Scientist: The target is an Lrp/AsnC family transcriptional regulator from Actinomycetota.

Target sequence: MDDIDREILRELQKDGRLTNQELAQRVGLTASPCMRRVRQLEQDGVIQGYRAVVDPDAVGRGFEVLVSIERDTREVAAFEEALQTLPDVVEAYRLMGSPACLLRVAVADLAAYEKLWTEKLTTLPGVTAVNSQIIMKPIKEPVGLPVER

Starting minibinder sequence: SDFENYSPAERQALIREVVQGLKERHDRQAAEARAKGRDDVEYSLSVNAEDMDYEEAVELYKKLDKKNQ

Folding the sequences together gives this model.
Amino acid sequence: MDDIDREILRELQKDGRLTNQELAQRVGLTASPCMRRVRQLEQDGVIQGYRAVVDPDAVGRGFEVLVSIERDTREVAAFEEALQTLPDVVEAYRLMGSPACLLRVAVADLAAYEKLWTEKLTTLPGVTAVNSQIIMKPIKEPVGLPVER
Amino acid sequence: SDFENYSPAERQALIREVVQGLKERHDRQAAEARAKGRDDVEYSLSVNAEDMDYEEAVELYKKLDKKNQ
């Protein structure tokens, strides 16, 4: 991966809807060789995809909670499988140490969160502890990955 | 709204009231879950009055007041 590929990644992380011509101009190429580089980055899995970034309030999901979960290590596979079925869980990580798992949940309001944790989170396989931290304010918007060497 | 006219002391009192209300509400929900047979799970809510923005506290207070009615 050369410096031109890194610039392509940098520009596409800022604006994934750039046309091939706009991107080419920004990285100092004509459209055809630029498009070939983008396709190679996609084929190699360096670019994993493109997604819209959605305003949570616009879709009625402006109430967010960080959830720390402890669960029986013998139940990890079942726990993680069950998590996949919960659309309100928008991020989930298995962590080293404690807590064993961290989730980000996005719902409409506090009542919706309380229903989720009482009916779904506490019934996940092997759960032994659930801690809730309400997200008051996002401090930093996602900025993509630094791609410099 | 009366919240715009709160003194610094009244603002702190509101923040503390919101934090206590969240904790009490959480404890009630946890007790209901234990009564339904989930006494094997520990439940906690981490909330700190020192980290809460006053405007955020007012917004949560309004939601807690509606729910407690």

All structures and binding outcomes here are computational estimates, not measurements.

What does the replacement H26F in the binder's first helix do?

Colleague: It is predicted to bind about as well as the start, which remains the best design so far. Histidine rests against target W117, while phenylalanine meets target L110 and Y113 instead. Contacts at binder V41 and Y43 also shift, with no net benefit.

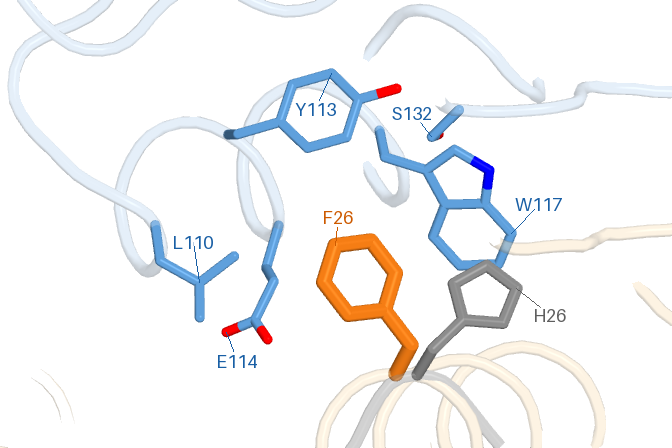
Binder H26F, old side chain gray and new one orange, with target L110, Y113, E114, W117 and S132 in blue. Only one of the repeated predictions is pictured each time, with dashes for its possible hydrogen bonds; the description keeps to bonds found in a majority of the models.

Scientist: What about E42L, in the binder's strand?

Colleague: Predicted binding is essentially unchanged, so E42 stays. Either residue touches target A129 and forms backbone hydrogen bonds with target T128 and V130, a pairing that apparently does not need the glutamate side chain.

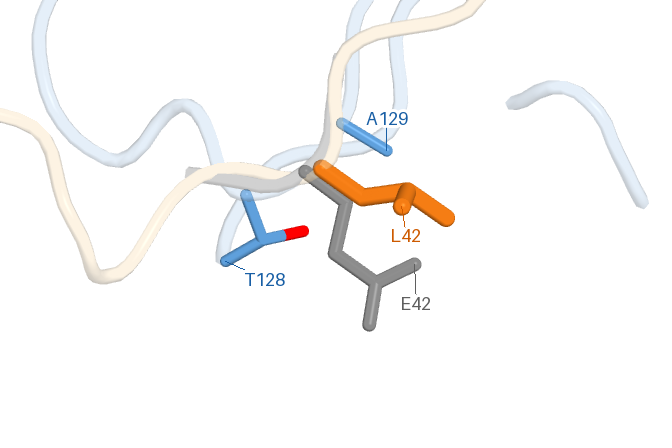
Binder E42L beside target T128 and A129.

Scientist: And S44L with S46H, further along that strand?

Colleague: That design is predicted to bind worse and is dropped. The serines pair with the target backbone at V130 and S132, and both hydrogen-bond to target N131. No reliable bound arrangement emerges with the replacements. Larger side chains may disrupt this polar patch, but neither can be blamed alone.

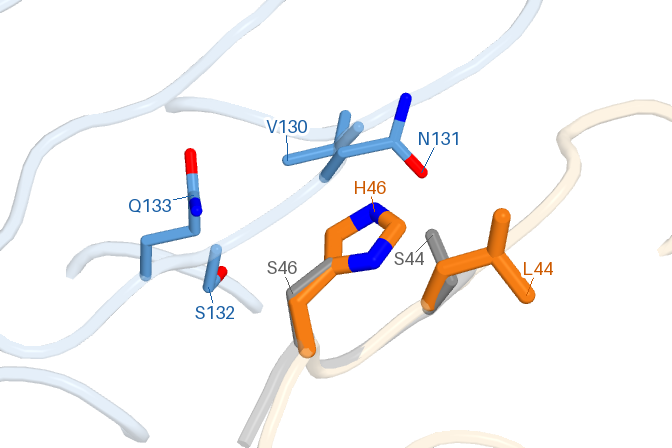
Binder S44L and S46H with target V130, N131, S132 and Q133.

Scientist: How does the binder fare with E42I?

Colleague: It is predicted to be harmless, but is not adopted. Isoleucine preserves the backbone pairing and the contact with target A129, although binder R25 loses some contact with target E114.

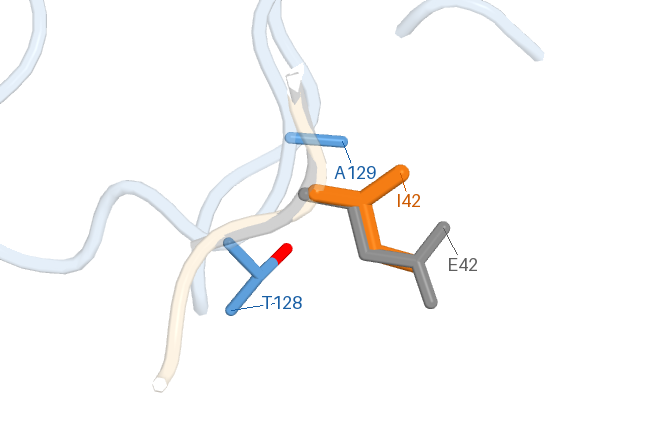
Binder E42I next to target T128 and A129.

Scientist: What happens with D40I, in the loop before the binder's strand?

Colleague: The prediction is for worse binding, so D40 remains. Aspartate only grazes target T128, and the isoleucine design cannot be placed with confidence. So slight a contact does not explain the loss; perhaps aspartate helps shape the loop.

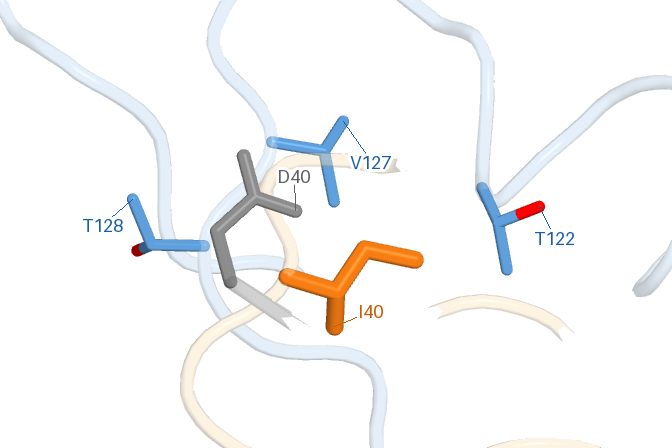
Binder D40I with target T122, V127 and T128.

Scientist: And V41I, next door in the binder?

Colleague: Binding is predicted to stay about level, and valine is retained. It lies against target V127, T128 and A129. Isoleucine keeps those contacts and reaches target T122 too, so the extra carbon seems to fit without paying off.

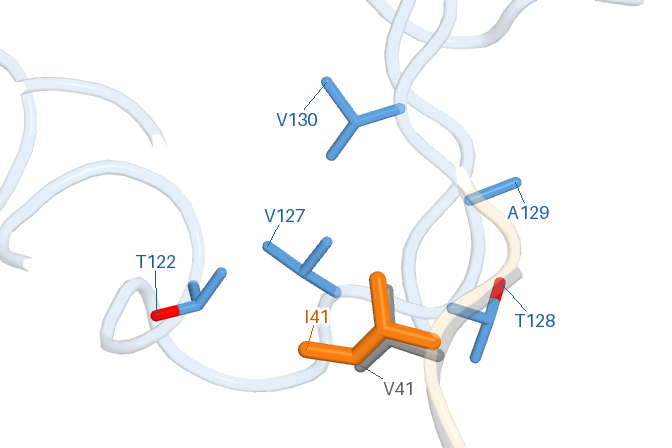
Binder V41I among target T122, V127, T128, A129 and V130.

Scientist: What does Q20E do in the binder's first helix?

Colleague: It is predicted to be neutral and is left out. Neither side chain has a lasting contact with the target. Elsewhere, binder Q29 gains a hydrogen bond to target T118, while binder R25 and H26 lose packing against target E114 and W117, respectively.

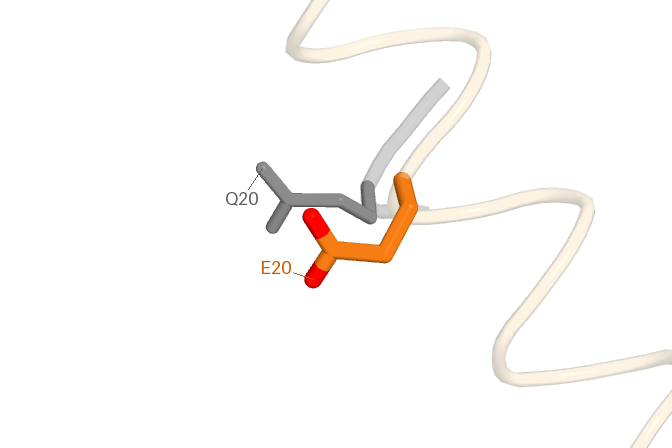
Binder Q20E, with no target residue near enough to draw.

Scientist: How about Q29L in the same helix?

Colleague: This design is predicted to bind better and becomes the best design so far. Both side chains lie against target E114 and W117, but nonpolar leucine probably suits the tryptophan ring better than a polar amide does. The gain comes even though binder H26 loses contact with that ring.

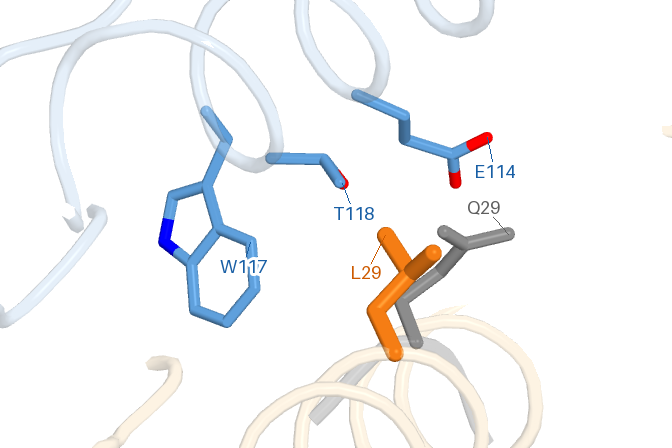
Binder Q29L with target E114, W117 and T118.

Scientist: Building on that binder, what do V41L and E42H do together?

Colleague: They are predicted to be very harmful, and both are discarded. The original residues engage the target from V127 to V130, whereas the new design has no dependable placement. Leucine's different branching might disturb the entry into the strand, but histidine could also be responsible.

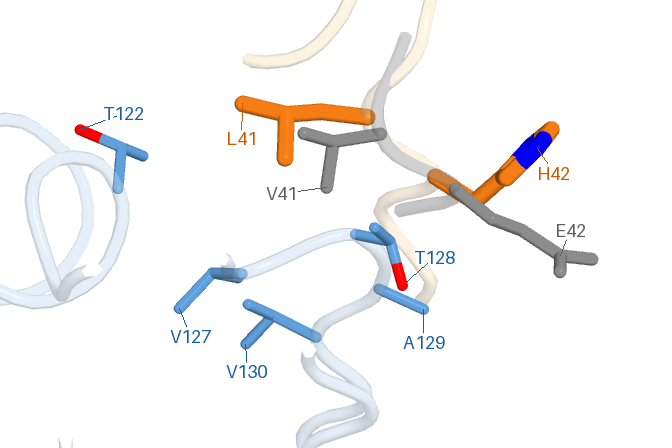
Binder V41L and E42H with target T122 and V127 through V130.

Scientist: What if the binder takes L22Y and R38Y?

Colleague: It is predicted to bind worse, so neither is kept. Binder L22, in the first helix, nestles against target L110 and I134, and binder R38, in the loop, hydrogen-bonds to the backbone of target T122. Where the tyrosines sit is uncertain. Crowding at the first site or a lost bond at the second could account for the result.

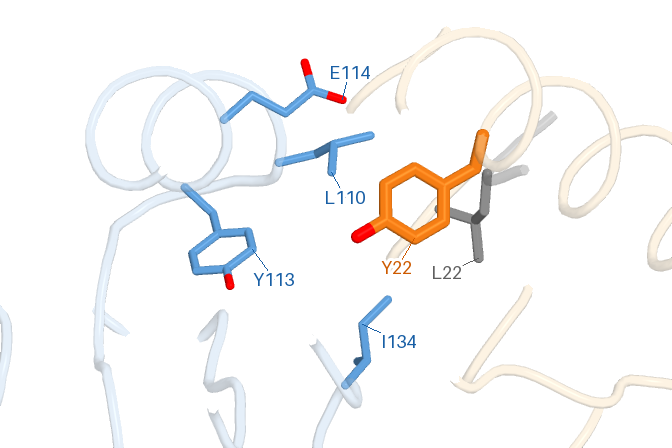
Binder L22Y with target L110, Y113, E114 and I134.

Scientist: And binder R38N combined with S46P?

Colleague: Far worse binding is predicted, and the pair is rejected. No trustworthy complex emerges. Proline lacks the backbone NH used in strand pairing, so it may break the link to target S132, while asparagine may be too short to reach target T122. Their effects cannot be separated.

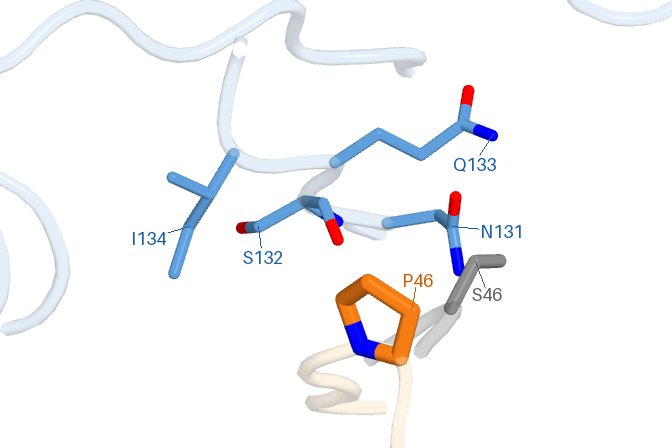
Binder S46P alongside target N131, S132, Q133 and I134.

Scientist: What does K67L do in the binder's second helix?

Colleague: It makes little predicted difference, so lysine stays. Lysine has no consistent target partner here, while leucine meets target L110 and A111. Binder R25 loses its contact with target L110, possibly offsetting that addition.

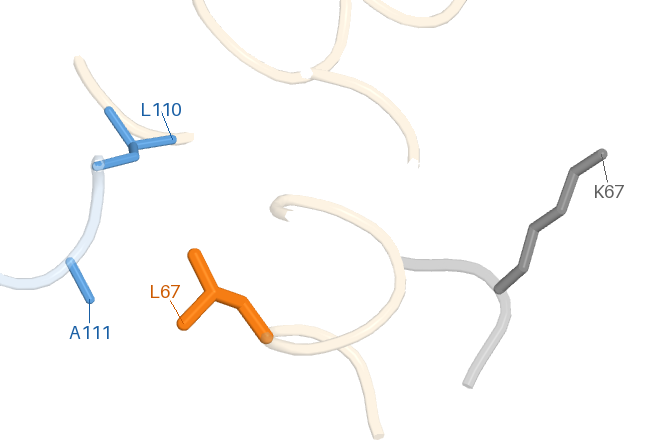
Binder K67L with target L110 and A111, the old binder overlaid on the new pose.

Scientist: How about A30L, back in the binder's first helix?

Colleague: That replacement is predicted to be very harmful and is set aside. Alanine just brushes target W117, and the leucine design finds no convincing position on the target. There may be room for only a small side chain.

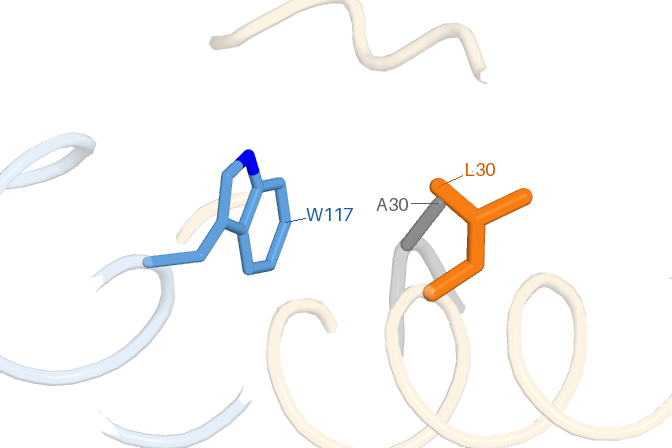
Binder A30L near target W117.

Scientist: And K63D in the binder's second helix?

Colleague: It is predicted to be helpful, and joins Q29L in the best design so far. Lysine lightly contacts target F63, whereas aspartate skims target D109 and L110. These faint contacts do not settle the reason, though a negative charge may suit the exposed backbone NH groups where a target helix begins at L110.

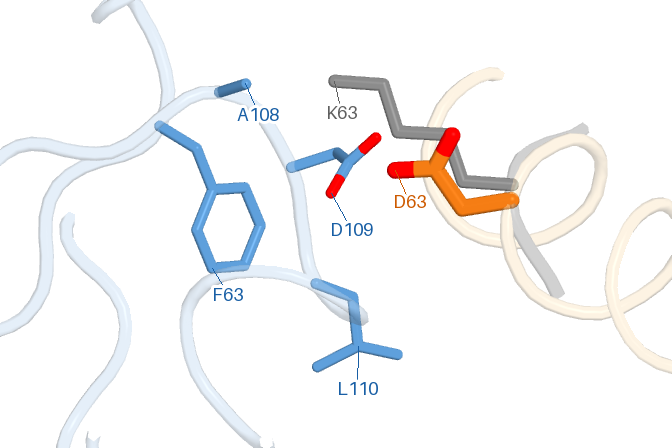
Binder K63D with target F63, A108, D109 and L110.

Scientist: With D63 in the binder, what does K67L do now?

Colleague: This time the design is predicted to bind better, so L67 is kept. Lysine touches only target A111, while leucine also covers target L110. Binder L64 gains contact with target L110 and binder Y43 with target V130, though binder R25 leaves target L110 and binder L60 leaves target M136. The aspartate may position the helix so that the nonpolar contact pays off.

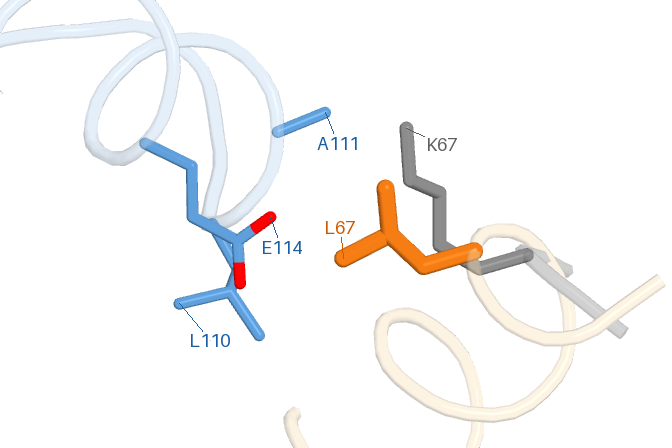
Binder K67L with target L110, A111 and E114.

Scientist: What about E59R in that binder helix?

Colleague: Predicted binding hardly moves, and E59 stays. Neither residue steadily engages the target. Binder R38 adds packing with target T122 and binder D63 hydrogen-bonds to the backbone of target L110, while binder Y43 parts from target V130.

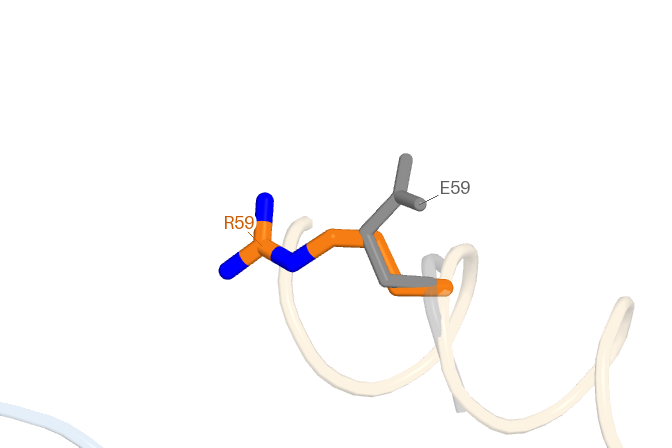
Binder E59R, with no target residue close enough to show.

Scientist: What happens with L29R in the binder?

Colleague: It is predicted to bind far worse, so leucine remains. Arginine still meets target W117 but loses the contact with target E114, despite their opposite charges. As with glutamine, a polar end seems less suited to this spot than leucine's compact hydrocarbon.

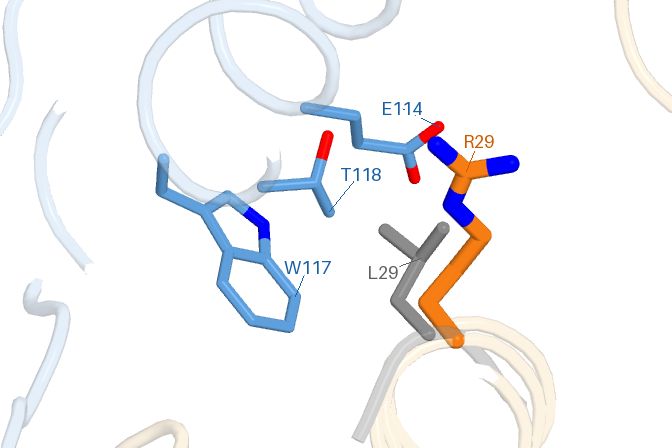
Binder L29R with target E114, W117 and T118.

Scientist: And V41I together with E56T, in the binder's loop and second helix?

Colleague: The pair is predicted to be helpful, and both enter the best design so far. Isoleucine keeps valine's contacts with target V127, T128 and A129, and threonine keeps glutamate's with target M136. Binder D53 now reaches that methionine too, and binder D63 hydrogen-bonds to the backbone of target L110, while binder Y43 loses target V130. V41I alone is neutral in the starting design, which hints at E56T, but the background differs and the credit stays with the pair.

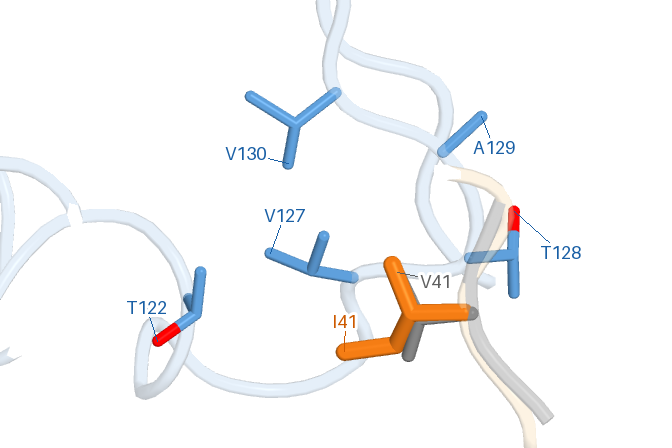
Binder V41I with target T122 and V127 through V130.

Scientist: What does A33R do in the binder's first helix?

Colleague: The prediction is for much worse binding, so alanine stays. Both residues only graze target W117, but with arginine, binder R38 loses its hydrogen bond to target T122 and binder I41 loses target T128 and A129. The long side chain may push the neighbouring loop out of place.

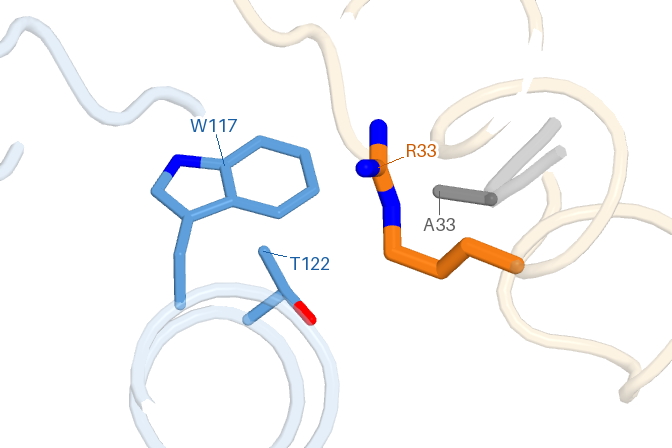
Binder A33R with target W117 and T122.

Scientist: Which design comes out best overall?

Colleague: The one carrying Q29L, V41I, E56T, K63D and K67L. It is predicted to bind far better than the start, with a confidently modelled interface.

Final sequence: SDFENYSPAERQALIREVVQGLKERHDRLAAEARAKGRDDIEYSLSVNAEDMDYETAVELYKDLDKLNQ

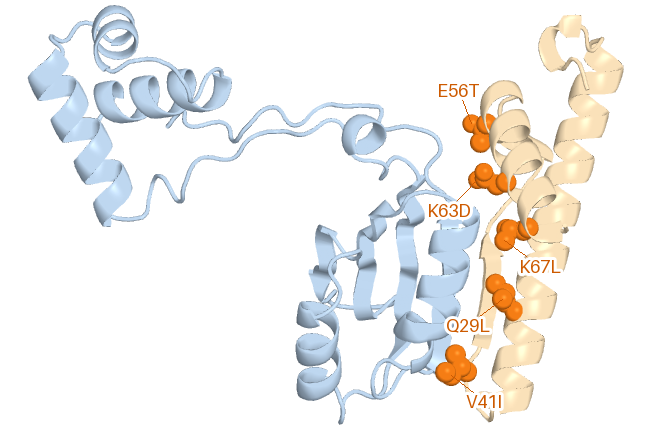
The whole final complex, with the target pale blue, the binder pale orange and side chains that differ from the start as orange spheres.

Scientist: So what does this target want from a binder?

Colleague: The predictions favor a binder strand whose backbone, at positions 42, 44 and 46, pairs with target T128, V130 and S132. Position 42 accepts glutamate, leucine or isoleucine, while serines at 44 and 46 supply hydrogen bonds to target N131. Nearby, binder Y43 lies against target W117, valine or isoleucine fits at 41, and binder R38 holds the backbone of target T122.

Around the strand, they favor nonpolar side chains: binder L29 against target W117, and binder L22, L64 and L67 around target L110, with L67 helping once binder D63 is present. Binder D53 and T56 meet target M136.

They argue against arginine at binder position 29, bulky replacements for the alanines at 30 and 33, and isoleucine at 40. The binder pairs S44L with S46H, V41L with E42H, L22Y with R38Y, and R38N with S46P are also disfavored, though only as combinations.